# Worked mutations at a nanobody interface on regX3

The surface that the binder covers is a mixed one. A helix offers F22, L25, K26, I29 and E30, with K32 in the loop just after it. Beside the helix lie strand residues S7, V8, Y9, V10 and F88, a second helix adds I68, and the rim holds the loop residues Q5, D11, E70 and H77. Greasy patches therefore sit next to charged ones. The target is the sensory transduction protein regX3 from Bacillota, and the binder is a nanobody, a single antibody domain that reaches its target mainly through three loops, CDR1 to CDR3. All structures and outcomes here are computed, not measured at the bench.

Target: MNTVQQSVYVDGQKKEVTEKEFELLKLLIENKSVTMKKEYLFNTVWGSDSDSEIQTLTVHIKWLREKIEEEPKKPRHIITEWGVGYRFE

Starting binder: EVQLVESGGGLVQAGGSLRLSCVASGIDIGNNVLAWYRQPPGNERDWVATIGKRITQYADSVKGRFTVSRDNAKNTLYLQMNSLEPEDTATYYCWDSKNKIWGQGTLVTVSS

Binder residues are numbered sequentially along the chain. Each mutant is built on the best design so far, the running best, which at first is the starting binder.

1. Would I55P be considered an affinity-maturing change? No, it is predicted to erode affinity, and by a large margin. I55 sits in CDR2, where its side chain packs against the target's I29, I68 and F88. With P55 the model gives no trustworthy placement of the binder, so there are no new contacts to read. Proline is smaller than isoleucine and stiffens the backbone, which probably suits this loop badly. The starting binder remains the running best.

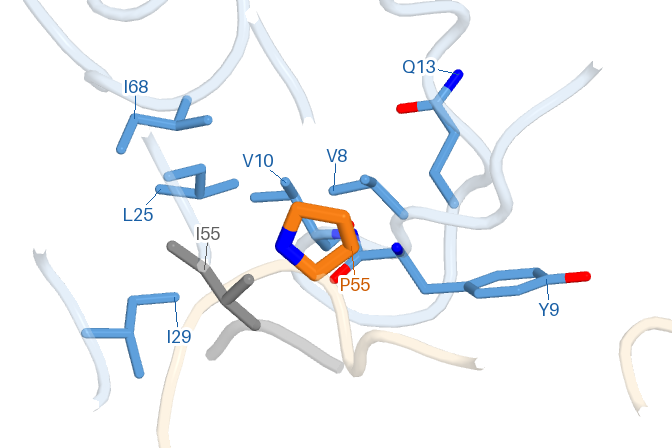
I55P laid onto the earlier design's pose, with the old side chain in gray, the new one in orange and target residues, including I29, I68 and V10, in blue. In every panel, a dashed line is a polar contact in that particular model; some don't hold up in repeat predictions, and the text doesn't count them.

2. Tell me whether V33T/T56I leaves the binder binding the target better or worse than the running best. Better, by prediction. V33, in CDR1, packs on the target's I29 and K32; T33 packs on I29 and E30 and adds a hydrogen bond to the backbone of I29. T56, in CDR2, pairs backbone to backbone with Y9, and I56 keeps that pairing. Nearby, the binder's Y37 loses its hydrogen bond to E30. Threonine's polar group plausibly helps at 33, but the two mutations came together, so neither can claim the gain. Both are carried forward.

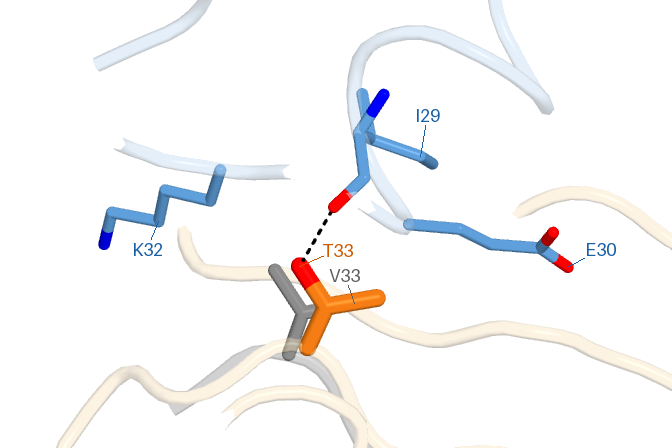
V33T beside target residues I29, E30 and K32.

3. Would you please tell me where the R54Q/I55M variant stands relative to the running best in terms of binding the target? Far behind it, in the prediction. Both residues are in CDR2. R54 is the busiest residue of the interface: it forms a salt bridge and a backbone pairing with D11, packs on D11 and H77, and hydrogen-bonds to H77 and to the backbone of I68. I55 now packs on L25 as well as I29, I68 and F88. The mutant has no dependable modelled pose. Glutamine carries no charge, so it cannot keep the salt bridge, but this pair alone does not show which mutation does the harm. Neither is kept.

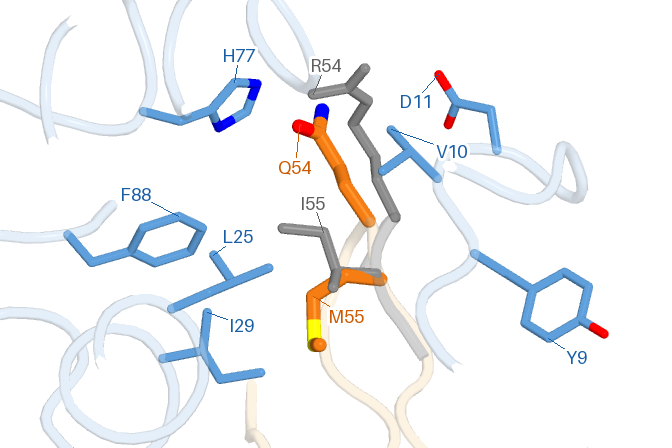
R54Q and I55M laid onto the earlier design's pose, near target residues D11, H77, I29 and F88.

4. Following I55M on its own, how does the binder compare with the running best in its binding to the target? It is predicted to bind much worse. The isoleucine's packing on L25, I29, I68 and F88 is replaced by nothing the model can place with confidence. So I55M is enough by itself to cause a large predicted loss, whatever R54Q adds. Methionine is also hydrophobic, so greasiness is not the issue; its longer, unbranched shape may fill this pocket less well. I55 stays.

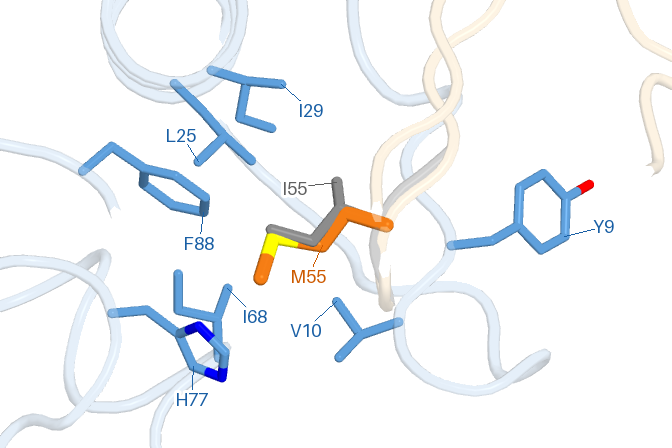
I55M near target residues L25, I29, I68 and F88.

5. Would R54M be considered an affinity-maturing change? No, it is expected to erode affinity severely. In CDR2, R54 holds D11 by charge and also reaches H77 and the backbone of I68. With M54 the computed complex is no longer reliable. Methionine is uncharged and cannot form the salt bridge, a likely part of the loss, though the contacts do not prove that it is all of it. The running best keeps R54.

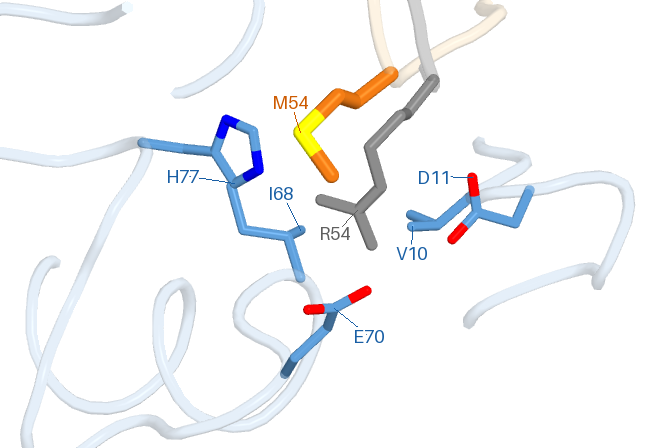
R54M laid onto the earlier design's pose, near target residues D11, I68, E70 and H77.

6. Tell me whether S97R leaves the binder binding the target better or worse than the running best. Much worse, according to the prediction. S97 is in CDR3 and makes a modest contact, packing on the target's E30. On charge alone, arginine might look attractive opposite a glutamate, yet the model finds no settled pose for R97. Arginine is far larger than serine, and lack of room is one possible reason. S97 is retained.

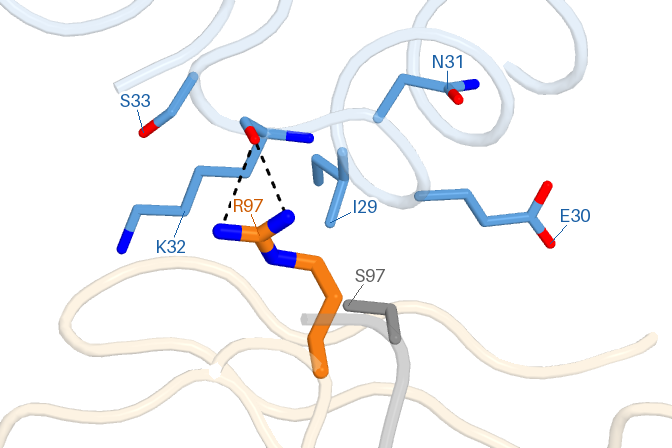
S97R near target residues I29, E30 and K32.

7. Would you please tell me where the R54L/I56R variant stands relative to the running best in terms of binding the target? A long way behind, as modelled. The first mutation removes the CDR2 arginine that engages D11, H77 and I68; the second puts a charged side chain at the neighboring position, whose recorded contact is a backbone pairing with Y9. Neither new residue has a credible modelled position. Leucine cannot form R54's salt bridge, but since both sites changed, the blame cannot be divided. R54 and I56 both stay.

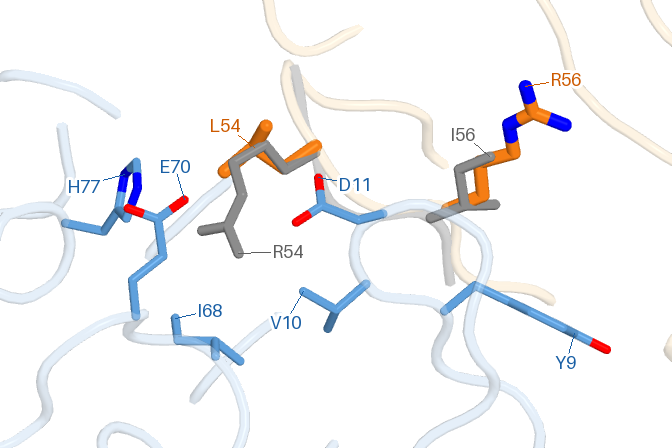
R54L and I56R laid onto the earlier design's pose, near target residues Y9, D11, I68 and H77.

8. Following T33F/S97H, how does the binder compare with the running best in its binding to the target? Comparably, by prediction. In CDR1, T33 gives up its hydrogen bond to the backbone of I29, while F33 packs on I29, K32 and F88. In CDR3, H97 packs on I29 as well as E30. Against this, N31 loses its backbone hydrogen bond to K32. Broader aromatic packing may simply offset the lost polar contacts. The mutations are not carried forward.

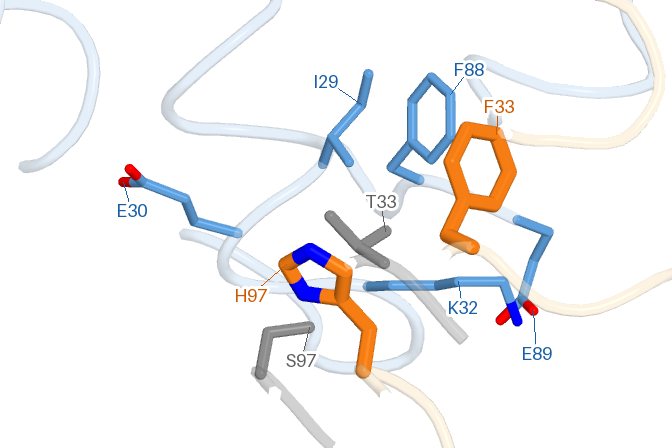
T33F and S97H near target residues I29, E30, K32 and F88.

9. Would R54Y be considered an affinity-maturing change? No, the prediction is a large loss of affinity. The CDR2 arginine again gives up its bonds to D11, H77 and the backbone of I68, and Y54 gets no pose worth trusting. Tyrosine can hydrogen-bond and is aromatic, but it lacks the positive charge that faces D11, which may count against it. The running best is unchanged.

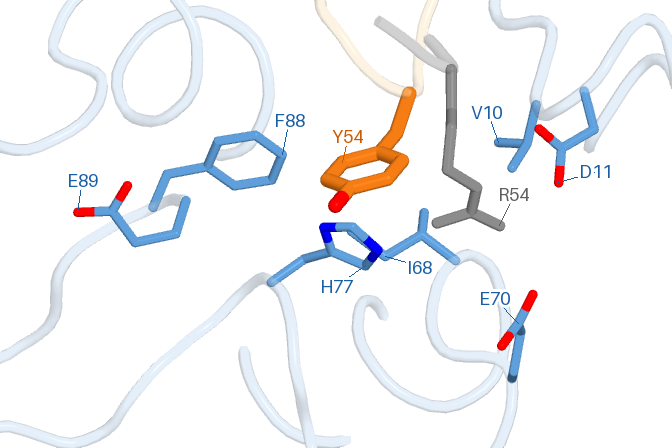
R54Y laid onto the earlier design's pose, near target residues D11, I68, E70 and H77.

10. Tell me whether Q57L leaves the binder binding the target better or worse than the running best. Better, the model predicts. Q57, in CDR2, lies across the helix, packing on V8, F22, L25 and K26 and hydrogen-bonding to the backbones of F22 and K26. L57 gives up those hydrogen bonds and packs on V8, F22, K26 and I29. A hydrophobic side chain probably suits this largely greasy patch better than a polar one. L57 joins the running best.

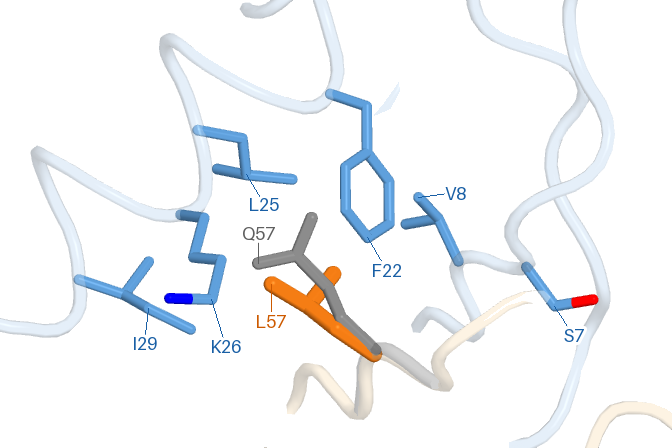
Q57L near target residues V8, F22, L25, K26 and I29.

11. Would you please tell me where the L57T/Y58E variant stands relative to the running best in terms of binding the target? Far behind, in the prediction. Both positions are in CDR2. T57 keeps V8 and F22 but loses K26 and I29. E58 keeps the backbone pairing with S7 and gains a hydrogen bond to Y9, but no longer packs on S7. Threonine is smaller and more polar than leucine, consistent with the thinner packing, yet the share owed to each mutation is unknown. Both are dropped.

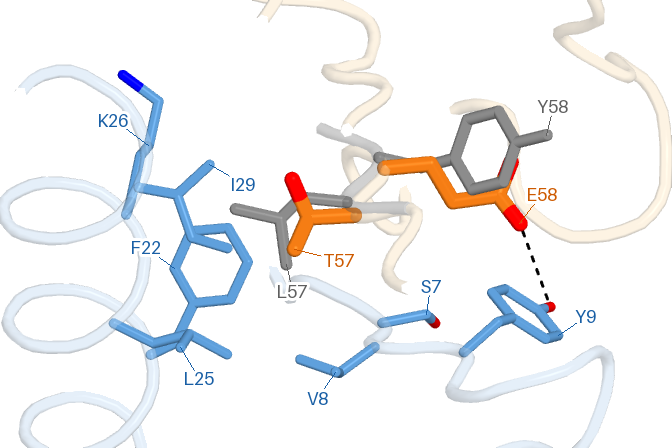
L57T and Y58E near target residues S7, Y9, F22, K26 and I29.

12. Following N31D, how does the binder compare with the running best in its binding to the target? It is predicted to bind about equally well. N31, in CDR1, touches the target through its backbone, which hydrogen-bonds to K32, and D31 does the same. Since the contact does not use the side chain, swapping the side chain plausibly matters little. The running best keeps N31.

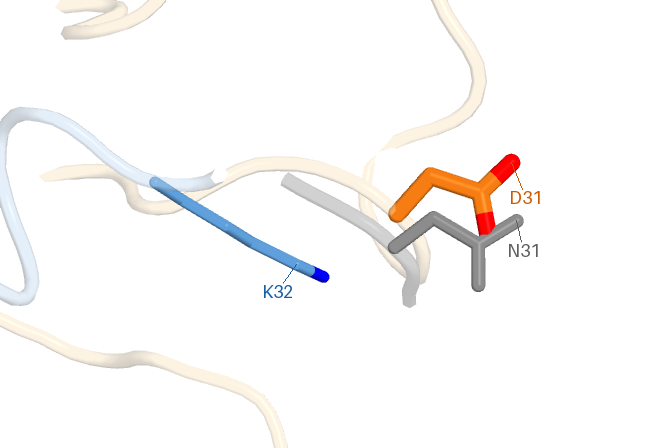
N31D near target residue K32.

13. Would S97A/K100L be considered an affinity-maturing change? No, predicted affinity stays flat. Both residues are in CDR3. A97 still packs on E30, as S97 did. K100 only grazes E30 and N31 of the target, and L100 makes no lasting contact at all. With so little at stake at either site, a level result is unsurprising. The mutations are left out.

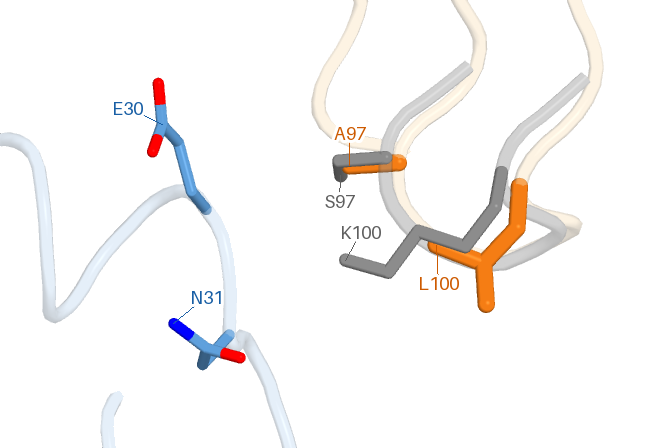
S97A and K100L near target residues E30 and N31.

14. Tell me whether N31D/R54S leaves the binder binding the target better or worse than the running best. Neither; computed binding looks about equal. D31 keeps the CDR1 backbone bond to K32. In CDR2, S54 keeps only the backbone pairing with D11, losing the salt bridge, the packing and the bonds to H77 and I68. That is puzzling beside the heavy losses for methionine and tyrosine at 54: a missing salt bridge cannot be the whole story. Serine's small size may make it easier to accommodate. R54 stays in the running best.

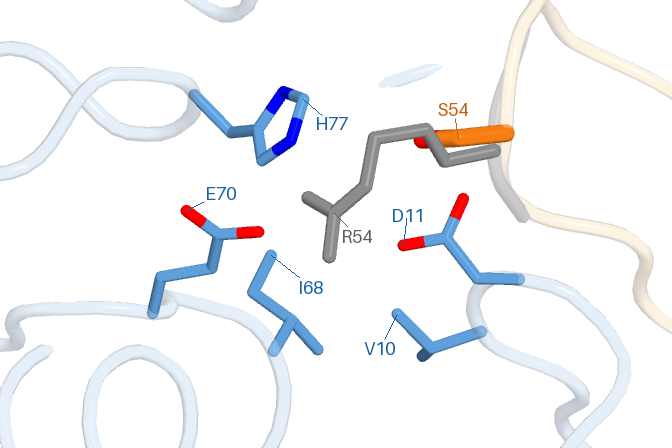
R54S near target residues D11, I68, E70 and H77.

15. Would you please tell me where the Y58F variant stands relative to the running best in terms of binding the target? Level with it, by prediction. In CDR2, F58 keeps the backbone pairing with S7 and the packing on Y9, losing only the packing on S7. Phenylalanine is tyrosine without the hydroxyl, so that group seems to contribute little here. Y58 is kept.

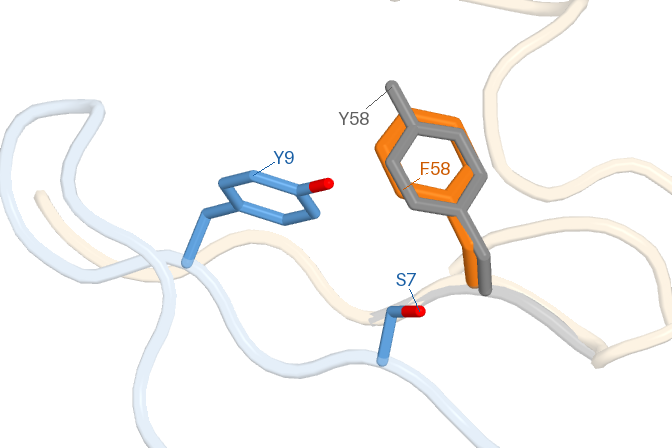
Y58F near target residues S7 and Y9.

16. Following G52L, how does the binder compare with the running best in its binding to the target? It is predicted to bind better. G52, in CDR2, has no side chain and no steady contact with the target; L52 packs on I29, K32 and F88. There are small costs: T50 loses a hydrogen bond to E30, and the binder's K53 now sits near the like-charged K32. New hydrophobic contact probably outweighs them. L52 is carried forward.

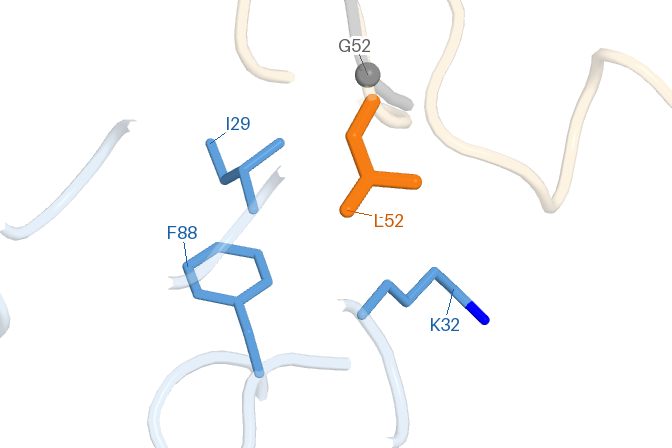
G52L near target residues I29, K32 and F88.

17. Would T50W be considered an affinity-maturing change? No, it is predicted to erode affinity badly. T50, at the start of CDR2, only brushes I29, whereas W50 packs on E30. R54 even gains a salt bridge with E70, but T33 loses both its hydrogen bond and its packing on I29, and N31 loses its bond to K32. Tryptophan is much bulkier than threonine and probably disturbs these neighbors. T50 stays.

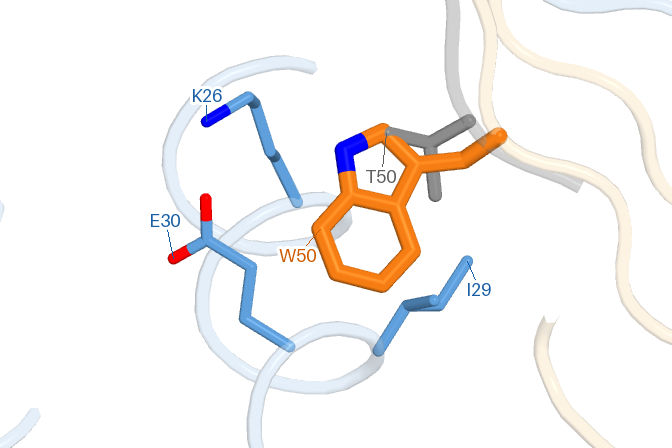
T50W near target residues K26, I29 and E30.

18. Tell me whether L52V leaves the binder binding the target better or worse than the running best. Neither; the prediction puts them about level. V52, in CDR2, packs on the same I29, K32 and F88 as L52 does. I55 loses its packing on I29, while T50 and L57 gain some there. Both side chains are hydrophobic, which may be what matters most at 52. The running best keeps L52.

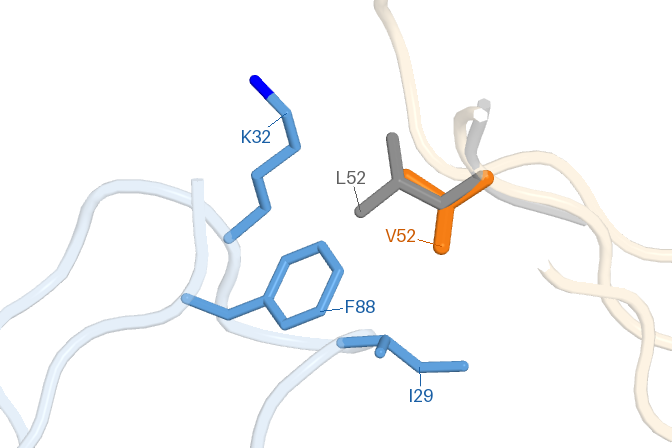
L52V near target residues I29, K32 and F88.

The overall best design is the starting binder with V33T, T56I, Q57L and G52L, and it is predicted to bind far better than the start.

Final binder: EVQLVESGGGLVQAGGSLRLSCVASGIDIGNNTLAWYRQPPGNERDWVATILKRIILYADSVKGRFTVSRDNAKNTLYLQMNSLEPEDTATYYCWDSKNKIWGQGTLVTVSS

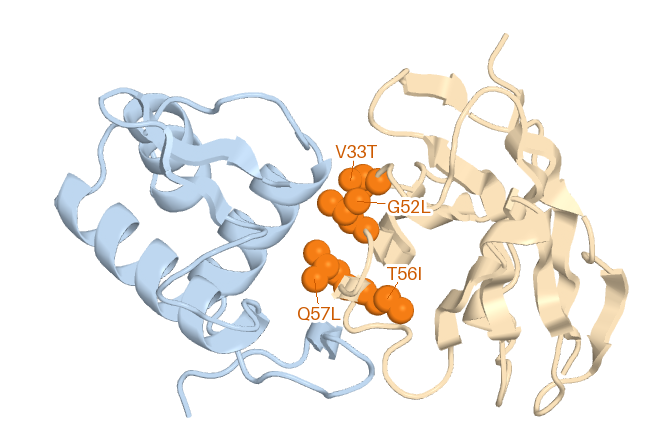
The whole final complex, with the target in pale blue, the binder in pale orange and the side chains that differ from the start as orange spheres.

What does this target want from a binder? The predictions favor a CDR2 that lays hydrophobic side chains on the patch formed by F22, I29, I68 and F88. Position 55 wants isoleucine; proline and methionine each bring a large predicted loss. Position 57 favors leucine over glutamine, and threonine there fared badly, though only alongside Y58E. Position 52 rewards a hydrophobic side chain, with leucine and valine about equal.

At the charged rim, arginine at 54 is the safest choice, since it can engage D11, H77 and I68 together. Methionine and tyrosine are predicted to fail there, and glutamine and leucine failed in company with other mutations. Serine, tested with N31D, held level, so the arginine's contacts are useful but not clearly indispensable.

Around E30, small side chains look prudent: tryptophan at 50 and arginine at 97 are both predicted to be costly, while alanine or histidine at 97 held level in paired mutants. At 33, threonine belongs to a winning pair, and phenylalanine, also paired, was no better. Isoleucine at 56 came in with that same threonine, so its own worth is unproven. Positions 31 and 58 meet the target partly or wholly through the backbone and tolerate the gentle swaps N31D and Y58F, which makes them poor places to look for large gains.